# Nanobody design against a bacterial glutaredoxin domain-containing protein

Target sequence: MKNPILYTARGCKFCPDVKSYAELAGVELDVVRLSESNPHGLRSAPAIEHKGEIYIGIDDCAAFIRRYAKEAA

Starting nanobody: EVQLVESGGGLVQPGRSLTLSCAASGFTVSDNFMGWYRQAPGKQRELVAAILRRLTYDADSVKGRFTISRDNAKNSIYLQMNSLRPEDTALYYCARISDARRARADVWGQGTQVTVSS

Here is the predicted structure of the unmutated complex.
């Protein structure tokens, strides 16, 4: 499992913002809609999963992206 | 009708600080991905800082020295530039980012010159 997973939902107003922030930071995310797959029982989007850890909400997603971009550089 | 107007550039000595301002009209900065770019003579224009919602980005070339911020009441963004170096000499542009992957913008200001020299 290489890329972090971004969980999205229909009508998620901040999901485009997380995607744009990741794109600017050079972080590739695999996008999954919660309606199609929700293995962790998430009740909201955006959320990022990586190596079994879950980051929920725009702030935690952005913090993960910043940290991940530094490690992948 | 959309417009960005930069101000605050000038000549400063190395190690000093400078704050750039950018006032927007025709659209709301808080709803947009906004950034500061710079272009030194003979170099390509580069993004140095960006802001989206409360999320900020700064380029490795200025990491830790430049801070972008936003004042929604004034519909403006700012760039706080600390520990300035001669290589920071450039024309600085305020911009609205339209393509994050390519760091492209669809609205530009005319630029404000920053010169760092003894």
């Amino acid at each position: 499992m290489k890329n972090p997973i971004l969980y999205t939902a229909r009508g998620c107003k901040f999901c485009p913002d997380v995607k744009s922030y990741a794109e600017l930071a050079g972080v590739e995310l695999d996008v999954v809609r919660l309606s199609e797959s929700n293995p962790h029982g998430l009740r909201s989007a955006p959320a990022i999963e990586h190596k079994g850890e879950i980051y929920i909400g725009i702030d935690d997603c952005a913090a993960f992206i910043r940290r991940y971009a530094k490690e992948a550089a | 009708e959309v417009q960005l107007v930069e101000s605050g550039g000038g000549l400063v000595q190395p190690g000093r600080s400078l704050t750039l301002s950018c006032a927007a009209s025709g659209f709301t900065v808080s709803d947009n991905f906004m950034g500061w770019y710079r272009q030194a003579p003979g170099k390509q224009r580069e993004l140095v800082a960006a802001i989206l919602r409360r999320l900020t980005y700064d380029a490795d070339s200025v990491k830790g020295r430049f801070t972008i911020s936003r004042d929604n009441a004034k519909n403006s963004i700012y760039l706080q530039m600390n520990s300035l170096r001669p290589e920071d000499t450039a024309l600085y542009y305020c911009a609205r980012i339209s393509d994050a992957r390519r760091a492209r913008a669809d609205v530009w200001g005319q630029g404000t010159q920053v010169t760092v020299s003894s």

The site is mostly helical. One stretch of the target presents Phe14, Asp17, Ser20, Tyr21, Glu23 and Leu24, and another adds Ile58, Asp59 and Ala62. Numbering is sequential along each chain, with no antibody scheme applied.

All structures and binding outcomes here come from computation, not from experiment. Each round alters the template, meaning the best design so far, and is compared with it.

## Charged contacts in CDR2 and CDR3

Round 1 changes binder arginine 54 to serine, replacing a CDR2 residue that forms a salt bridge with the target's Asp59. The variant is expected to be a weaker binder and is dropped. Its placement is uncertain, but a short, neutral serine could not keep that bridge, which may explain the loss.

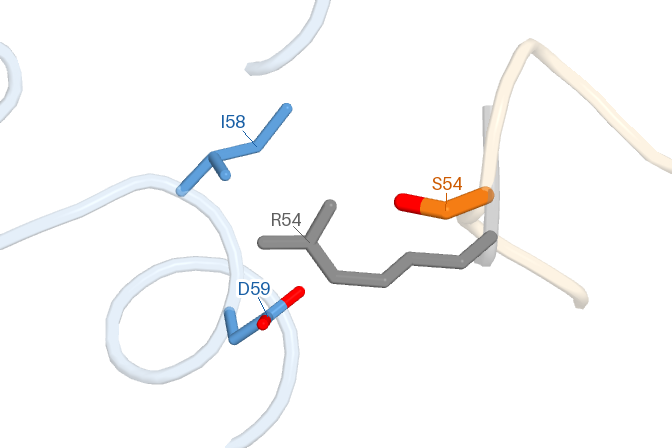
Arginine 54 to serine near target Ile58 and Asp59, with the old side chain gray, the new one orange and target residues blue. In every panel, a dashed line is a polar contact in that particular model; the text counts only contacts that most of the models share.

Round 2 changes arginine 101 to lysine in CDR3, where the arginine lies against the target's Glu23 in a salt bridge. The prediction is essentially unchanged, and the template stays. Lysine only grazes Glu23, so keeping a positive charge nearby may be enough.

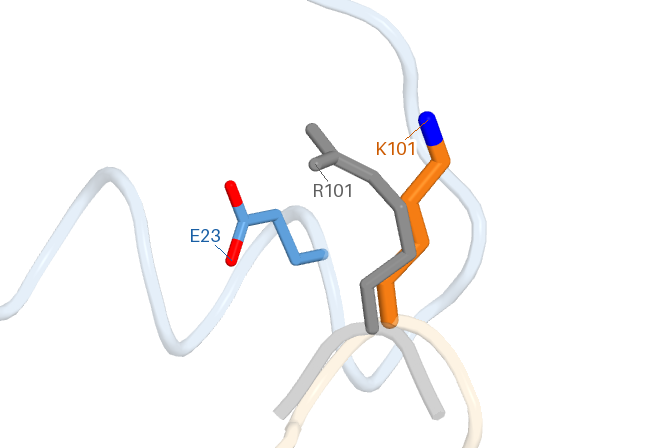
Arginine 101 to lysine beside target Glu23.

Round 3 combines phenylalanine 33 to serine, arginine 101 to histidine and alanine 103 to leucine. Phe33, in CDR1, rests on the target's Ser20 and Leu24, while Arg101 pairs with Glu23 and Ala103 skims Leu24. The set is predicted to destabilize the complex and is discarded. No reliable structure emerges, and the substitutions cannot be judged separately.

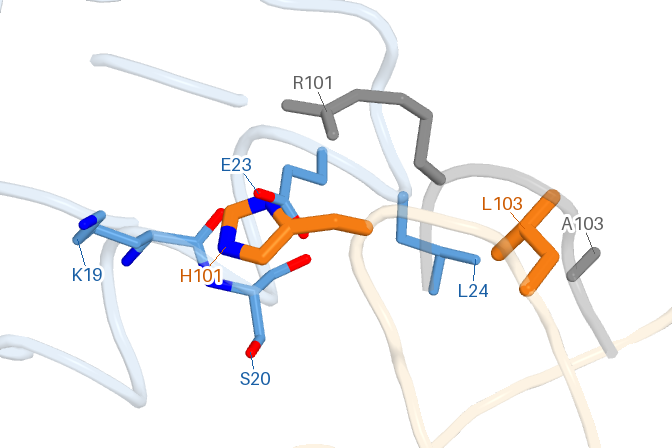
Arginine 101 to histidine and alanine 103 to leucine, overlaid on the template's pose near target Lys19, Ser20, Glu23 and Leu24.

## Around the target's Leu24

Round 4 changes tyrosine 57 to methionine, at a CDR2 position touching the target's Leu24. It comes out ahead in the prediction and becomes the template. Met57 keeps Leu24 and also reaches the target's Tyr21 and Ala25, probably because a flexible, nonpolar chain follows this hydrophobic surface better than a rigid ring.

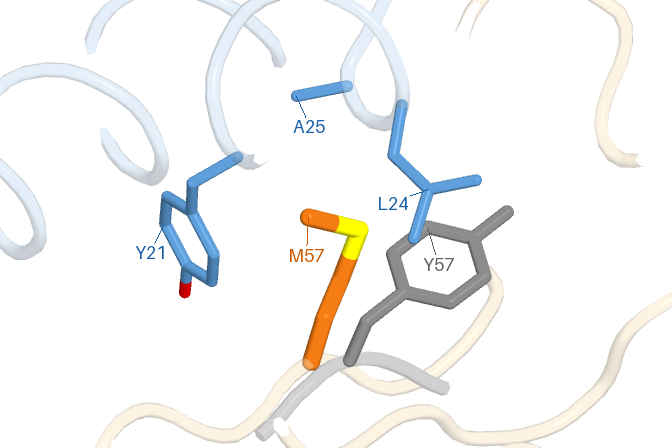
Tyrosine 57 to methionine with target Tyr21, Leu24 and Ala25.

Round 5 brings phenylalanine 33 to methionine, alanine 100 to tyrosine and arginine 101 to histidine. Phe33 now contacts the target's Ser20, Tyr21 and Leu24, Ala100 sits against Ser20 and Leu24, and Arg101 bridges to Glu23. The combination is expected to hurt badly and is not kept. The model cannot place this variant reliably, leaving the cause open.

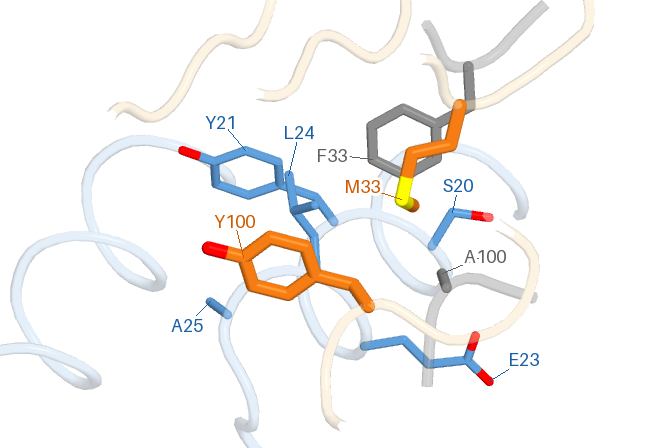
Alanine 100 to tyrosine and phenylalanine 33 to methionine near target Ser20, Tyr21, Glu23 and Leu24.

Round 6 tries alanine 50 to valine, arginine 53 to tyrosine and isoleucine 97 to tryptophan. Ala50 and Ile97 brush the target's Leu24, while Arg53 lies against its Phe14 and forms a salt bridge with Asp17. The variant falls far behind the template in the prediction. With no dependable structure, crowding near Leu24 and loss of the bridge both remain possible causes.

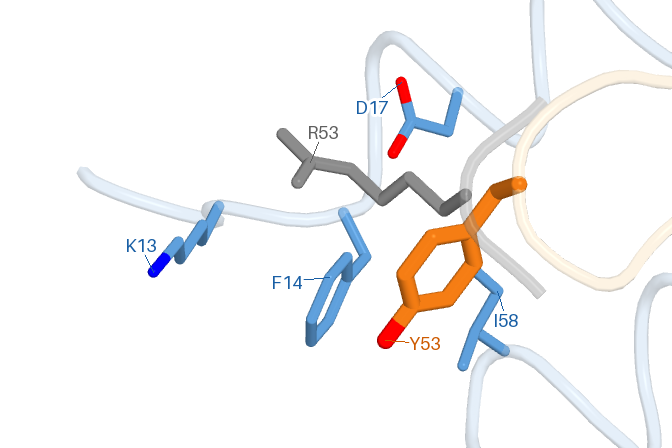
Arginine 53 to tyrosine near target Lys13, Phe14, Asp17 and Ile58.

## The helix face from Asp17 to Glu23

Round 7 changes leucine 52 to lysine, where the CDR2 leucine leans on the target's Asp17. The result is expected to be a much weaker binder, so leucine stays. Lys52 does gain a salt bridge with Asp17 and a hydrogen bond to the target's Ser20, but binder Phe33 loses its packing with Tyr21, as does Arg54 with Asp59. The new bonds may not repay that disturbance and the cost of stripping water from a charge.

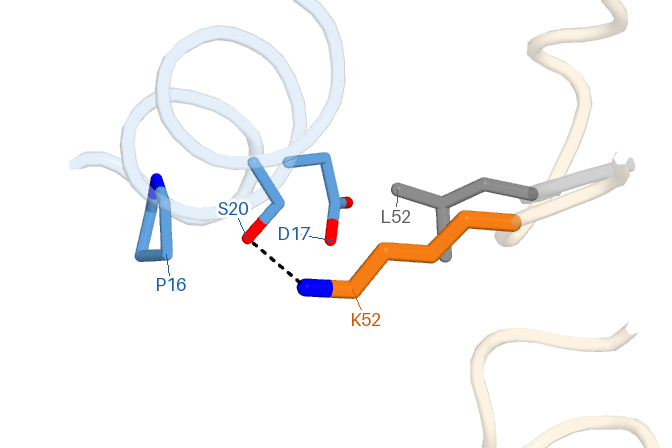
Leucine 52 to lysine with target Pro16, Asp17 and Ser20.

Round 8 isolates alanine 100 to tyrosine, replacing a methyl group set against the target's Ser20 and Leu24. It is predicted to destabilize the complex severely and is dropped. The binding geometry is unresolved, though the ring is plausibly too large for this space. This substitution alone could account for round 5.

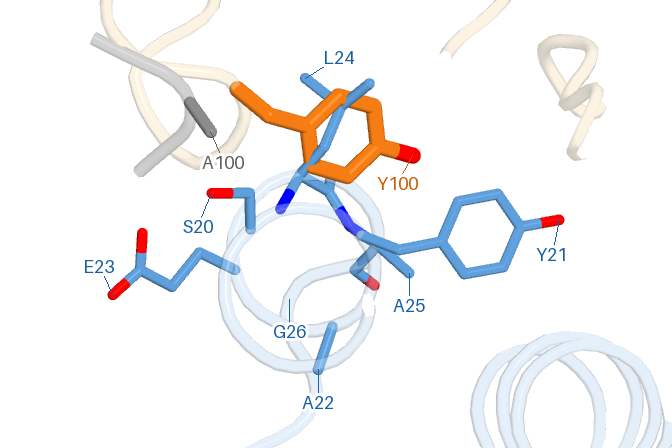
Alanine 100 to tyrosine, overlaid on the template's pose beside target residues Ser20 through Gly26.

Round 9 changes leucine 52 to asparagine, again at the contact with the target's Asp17. This is expected to hurt, and the template is retained. Asn52 hydrogen-bonds to the Asp17 backbone and to Ser20, and neighboring CDR2 residues gain contacts. However, binder Phe33, Arg54 and Ala100 lose packing with Tyr21, Asp59 and Ser20, respectively. Both polar replacements for Leu52 seem to gain local bonds at the expense of the wider fit.

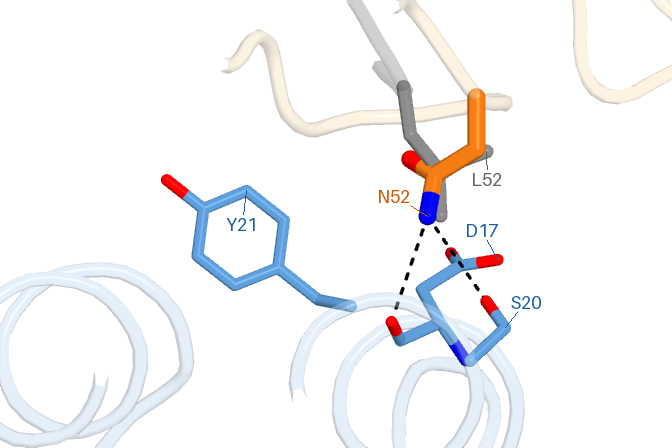
Leucine 52 to asparagine with target Asp17, Ser20 and Tyr21.

Round 10 changes arginine 101 to phenylalanine, replacing the partner of the target's Glu23. It comes out behind in the prediction and is set aside. The ring hardly reaches Glu23, and binder Phe33 slips off the target's Tyr21. Since lysine is tolerated, positive charge here seems useful in this pose.

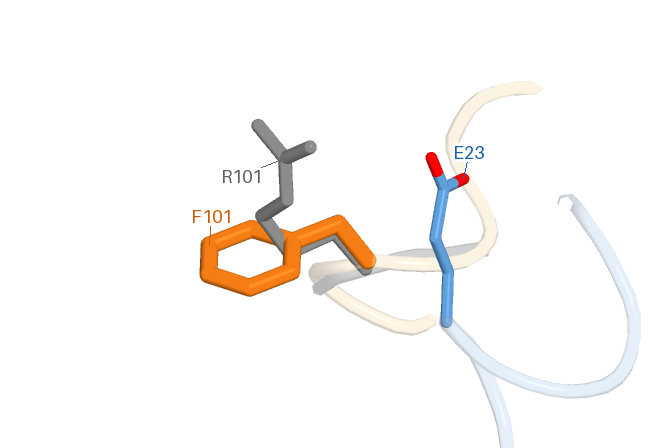
Arginine 101 to phenylalanine beside target Glu23.

Round 11 tests arginine 53 to tyrosine alone, at the residue that meets the target's Phe14 and pairs with Asp17. A much weaker binder is expected, so Arg53 stays. The model offers no trustworthy arrangement, but losing the charge pair is a likely cause, and this substitution could explain round 6 by itself.

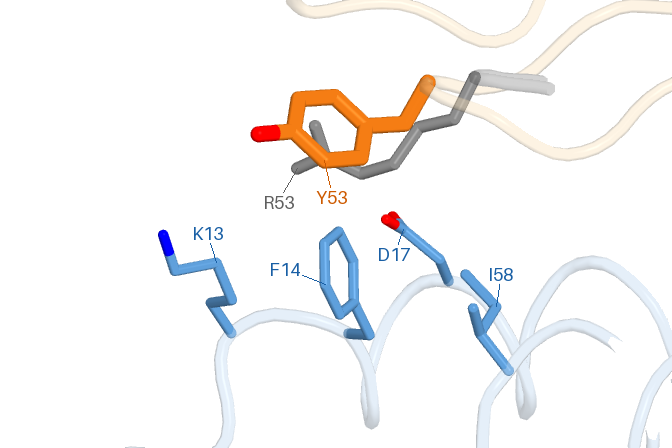
Arginine 53 to tyrosine as a single substitution, near target Lys13, Phe14, Asp17 and Ile58.

## Between the helices and beside Ser20

Round 12 changes leucine 55 to isoleucine. This CDR2 leucine nestles among the target's Tyr21, Ile58 and Ala62. The substitution is predicted to destabilize the complex greatly and is discarded. No clear binding mode results. Because the two side chains match in size and are both hydrophobic, shape probably matters: isoleucine branches closer to the backbone.

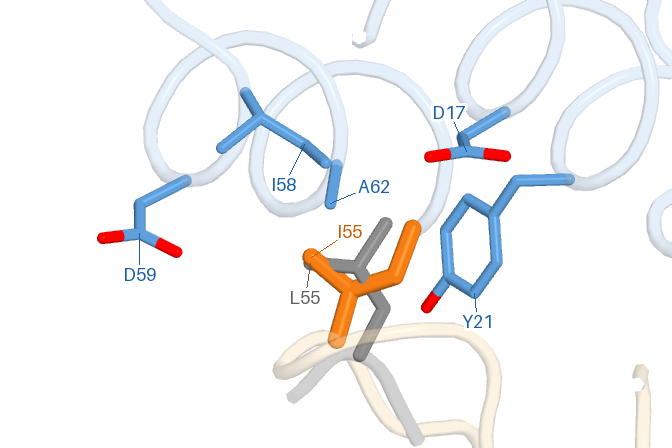
Leucine 55 to isoleucine among target Asp17, Tyr21, Ile58, Asp59 and Ala62.

Round 13 changes alanine 100 to asparagine, at the CDR3 contact with the target's Ser20 and Leu24. The variant is expected to be a stronger binder, and Asn100 joins Met57 in the template. Asparagine keeps Ser20 and trades Leu24 for contact and a hydrogen bond with the target's Glu23, although binder Arg54 loses packing with Asp59. A compact polar group apparently fits where tyrosine does not.

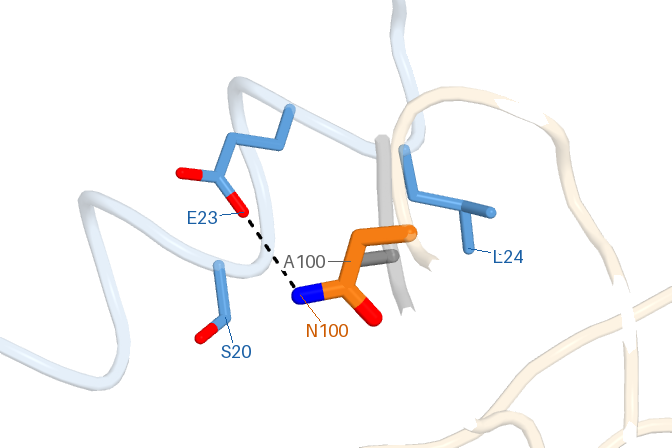
Alanine 100 to asparagine with target Ser20, Glu23 and Leu24.

Round 14 changes leucine 55 to asparagine, in the hollow lined by the target's Tyr21, Ile58 and Ala62. The prediction puts it far behind, and leucine is kept. The variant has no well-defined placement, but a polar amide would presumably be poorly satisfied in these nonpolar surroundings.

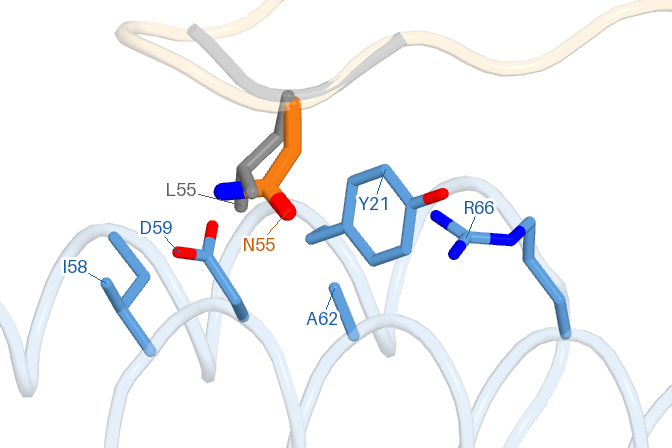
Leucine 55 to asparagine, overlaid on the template's pose near target Tyr21, Ile58, Asp59, Ala62 and Arg66.

Round 15 changes phenylalanine 33 to leucine, replacing a ring that spans the target's Ser20, Tyr21 and Leu24. This is expected to hurt greatly and is not carried forward. Leu33 reaches only Leu24, suggesting that the ring's coverage matters when nothing else compensates for it.

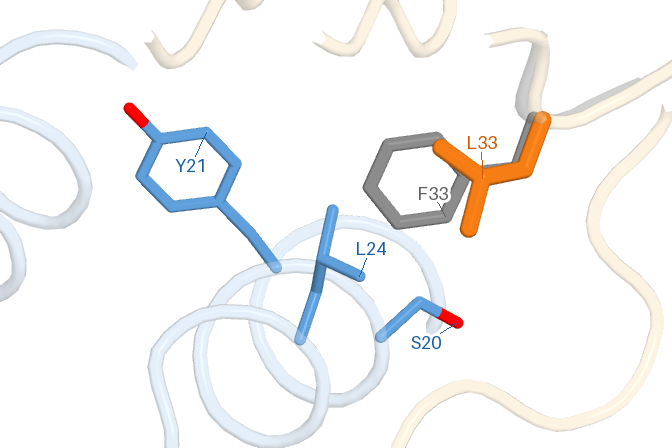
Phenylalanine 33 to leucine with target Ser20, Tyr21 and Leu24.

## The CDR loops across the site

Round 16 changes aspartate 99 to leucine, at a CDR3 position with no consistent target contact. It comes out far behind in the prediction, leaving the template as it is. Leu99 just brushes the target's Ser20 and Glu23. Binder Ala103 settles against Glu23 and Leu24, but Asn100 and Arg101 lose packing with Glu23, and the Asn100 hydrogen bond disappears. Asp99 may therefore help shape the loop that positions its neighbors.

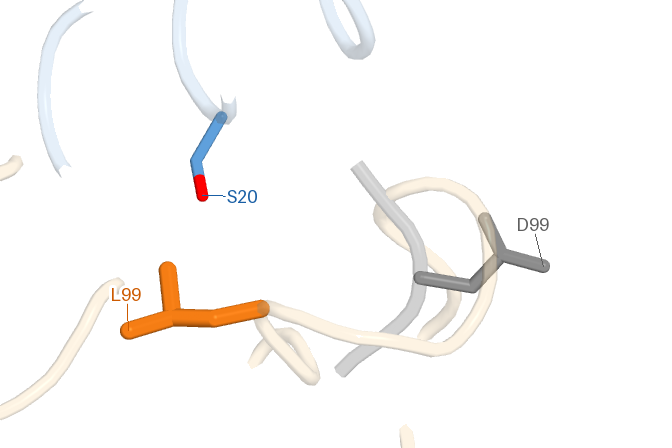
Aspartate 99 to leucine near target Ser20, with the earlier binder overlaid on the new pose.

Round 17 combines phenylalanine 33 to asparagine, arginine 54 to tyrosine and arginine 101 to isoleucine. Phe33 covers the target's Ser20, Tyr21 and Leu24, while Arg54 and Arg101 bridge to its Asp59 and Glu23. Together the substitutions are predicted to stabilize the complex, and all enter the template.

The binder shifts. Tyr54 lies against the target's Lys13, Phe14 and Asp17, with a backbone hydrogen bond to Asp17, while Asn33 only grazes Ser20 and Ile101 has no lasting contact. Binder Leu52 gains Ser20 and Tyr21, and Arg53 exchanges its packing and salt bridge for a backbone hydrogen bond to Asp17. The reseated CDR2 may offset contacts that mattered earlier, but no single substitution can take the credit.

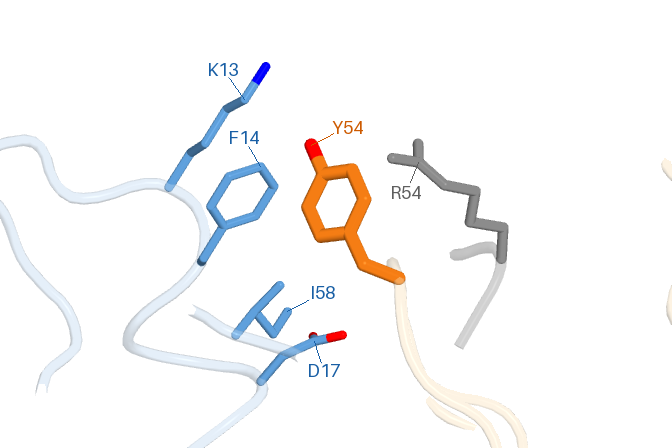
Arginine 54 to tyrosine near target Lys13, Phe14, Asp17 and Ile58, with the earlier binder overlaid on the new pose.

Round 18 changes threonine 56 to aspartate, at a CDR2 residue now in slight contact with the target's Tyr21. The variant is expected to be a far weaker binder and is dropped. Asp56 also just skims Tyr21, so its own contacts do not explain the result. The binder moves, gaining some contacts elsewhere, but its Met57 leaves the target's Ala25 and its Asp58 loses a salt bridge with the target's Arg66. The added charge may unsettle the loop.

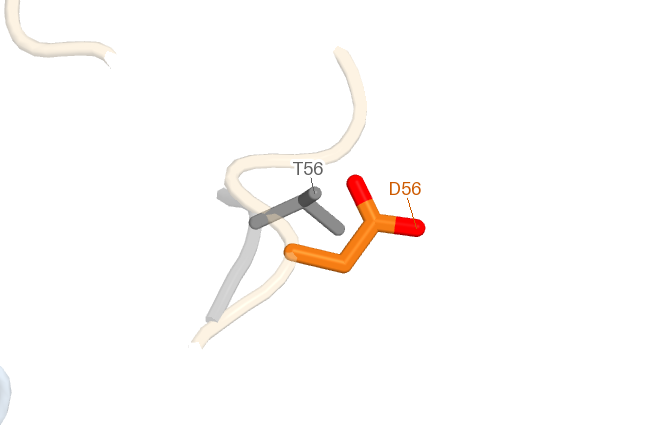
Threonine 56 to aspartate, with no target residue near enough to draw.

## The whole interface

The best design comes from round 17 and is expected to be a much stronger binder than the starting nanobody. It carries Asn33, Tyr54, Met57, Asn100 and Ile101, and its interface is modelled with confidence.

Final nanobody: EVQLVESGGGLVQPGRSLTLSCAASGFTVSDNNMGWYRQAPGKQRELVAAILRYLTMDADSVKGRFTISRDNAKNSIYLQMNSLRPEDTALYYCARISDNIRARADVWGQGTQVTVSS

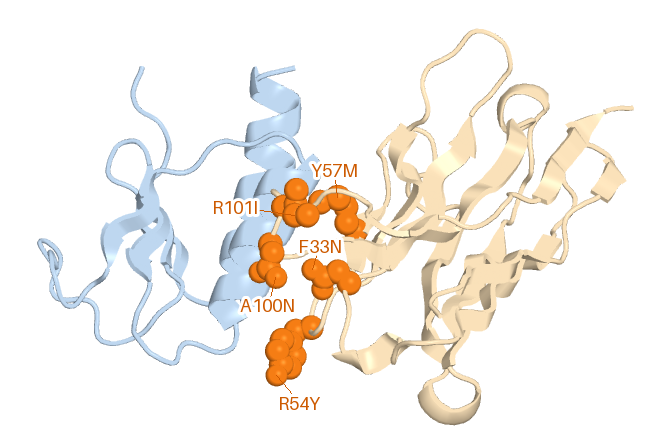
The final complex, with the target pale blue, the binder pale orange and side chains that differ from the start as orange spheres.

The predictions favor an interface carried by CDR2. That means leucine at 55 among the target's Tyr21, Ile58 and Ala62, a flexible nonpolar methionine at 57 over Tyr21, Leu24 and Ala25, and leucine at 52 along Asp17, Ser20 and Tyr21. In the final pose, an aromatic ring at 54 meets the target's Lys13 and Phe14, while the backbone of binder residues 53 to 55 hydrogen-bonds to Asp17. Around this core, binder Leu47, Ile97 and Ala103 cover the target's Leu24, and binder Asp58 and Asp60 pair with its Arg66.

The predictions also favor keeping binder Arg53, Thr56 and Asp99, with a compact residue such as asparagine at 100. They disfavor lysine or asparagine at 52, isoleucine or asparagine at 55, and a bulky ring at 100. Giving up the ring at 33 or the positive charge at 54 or 101 is expected to hurt when done singly, and is favored only in the combination that reseats the binder.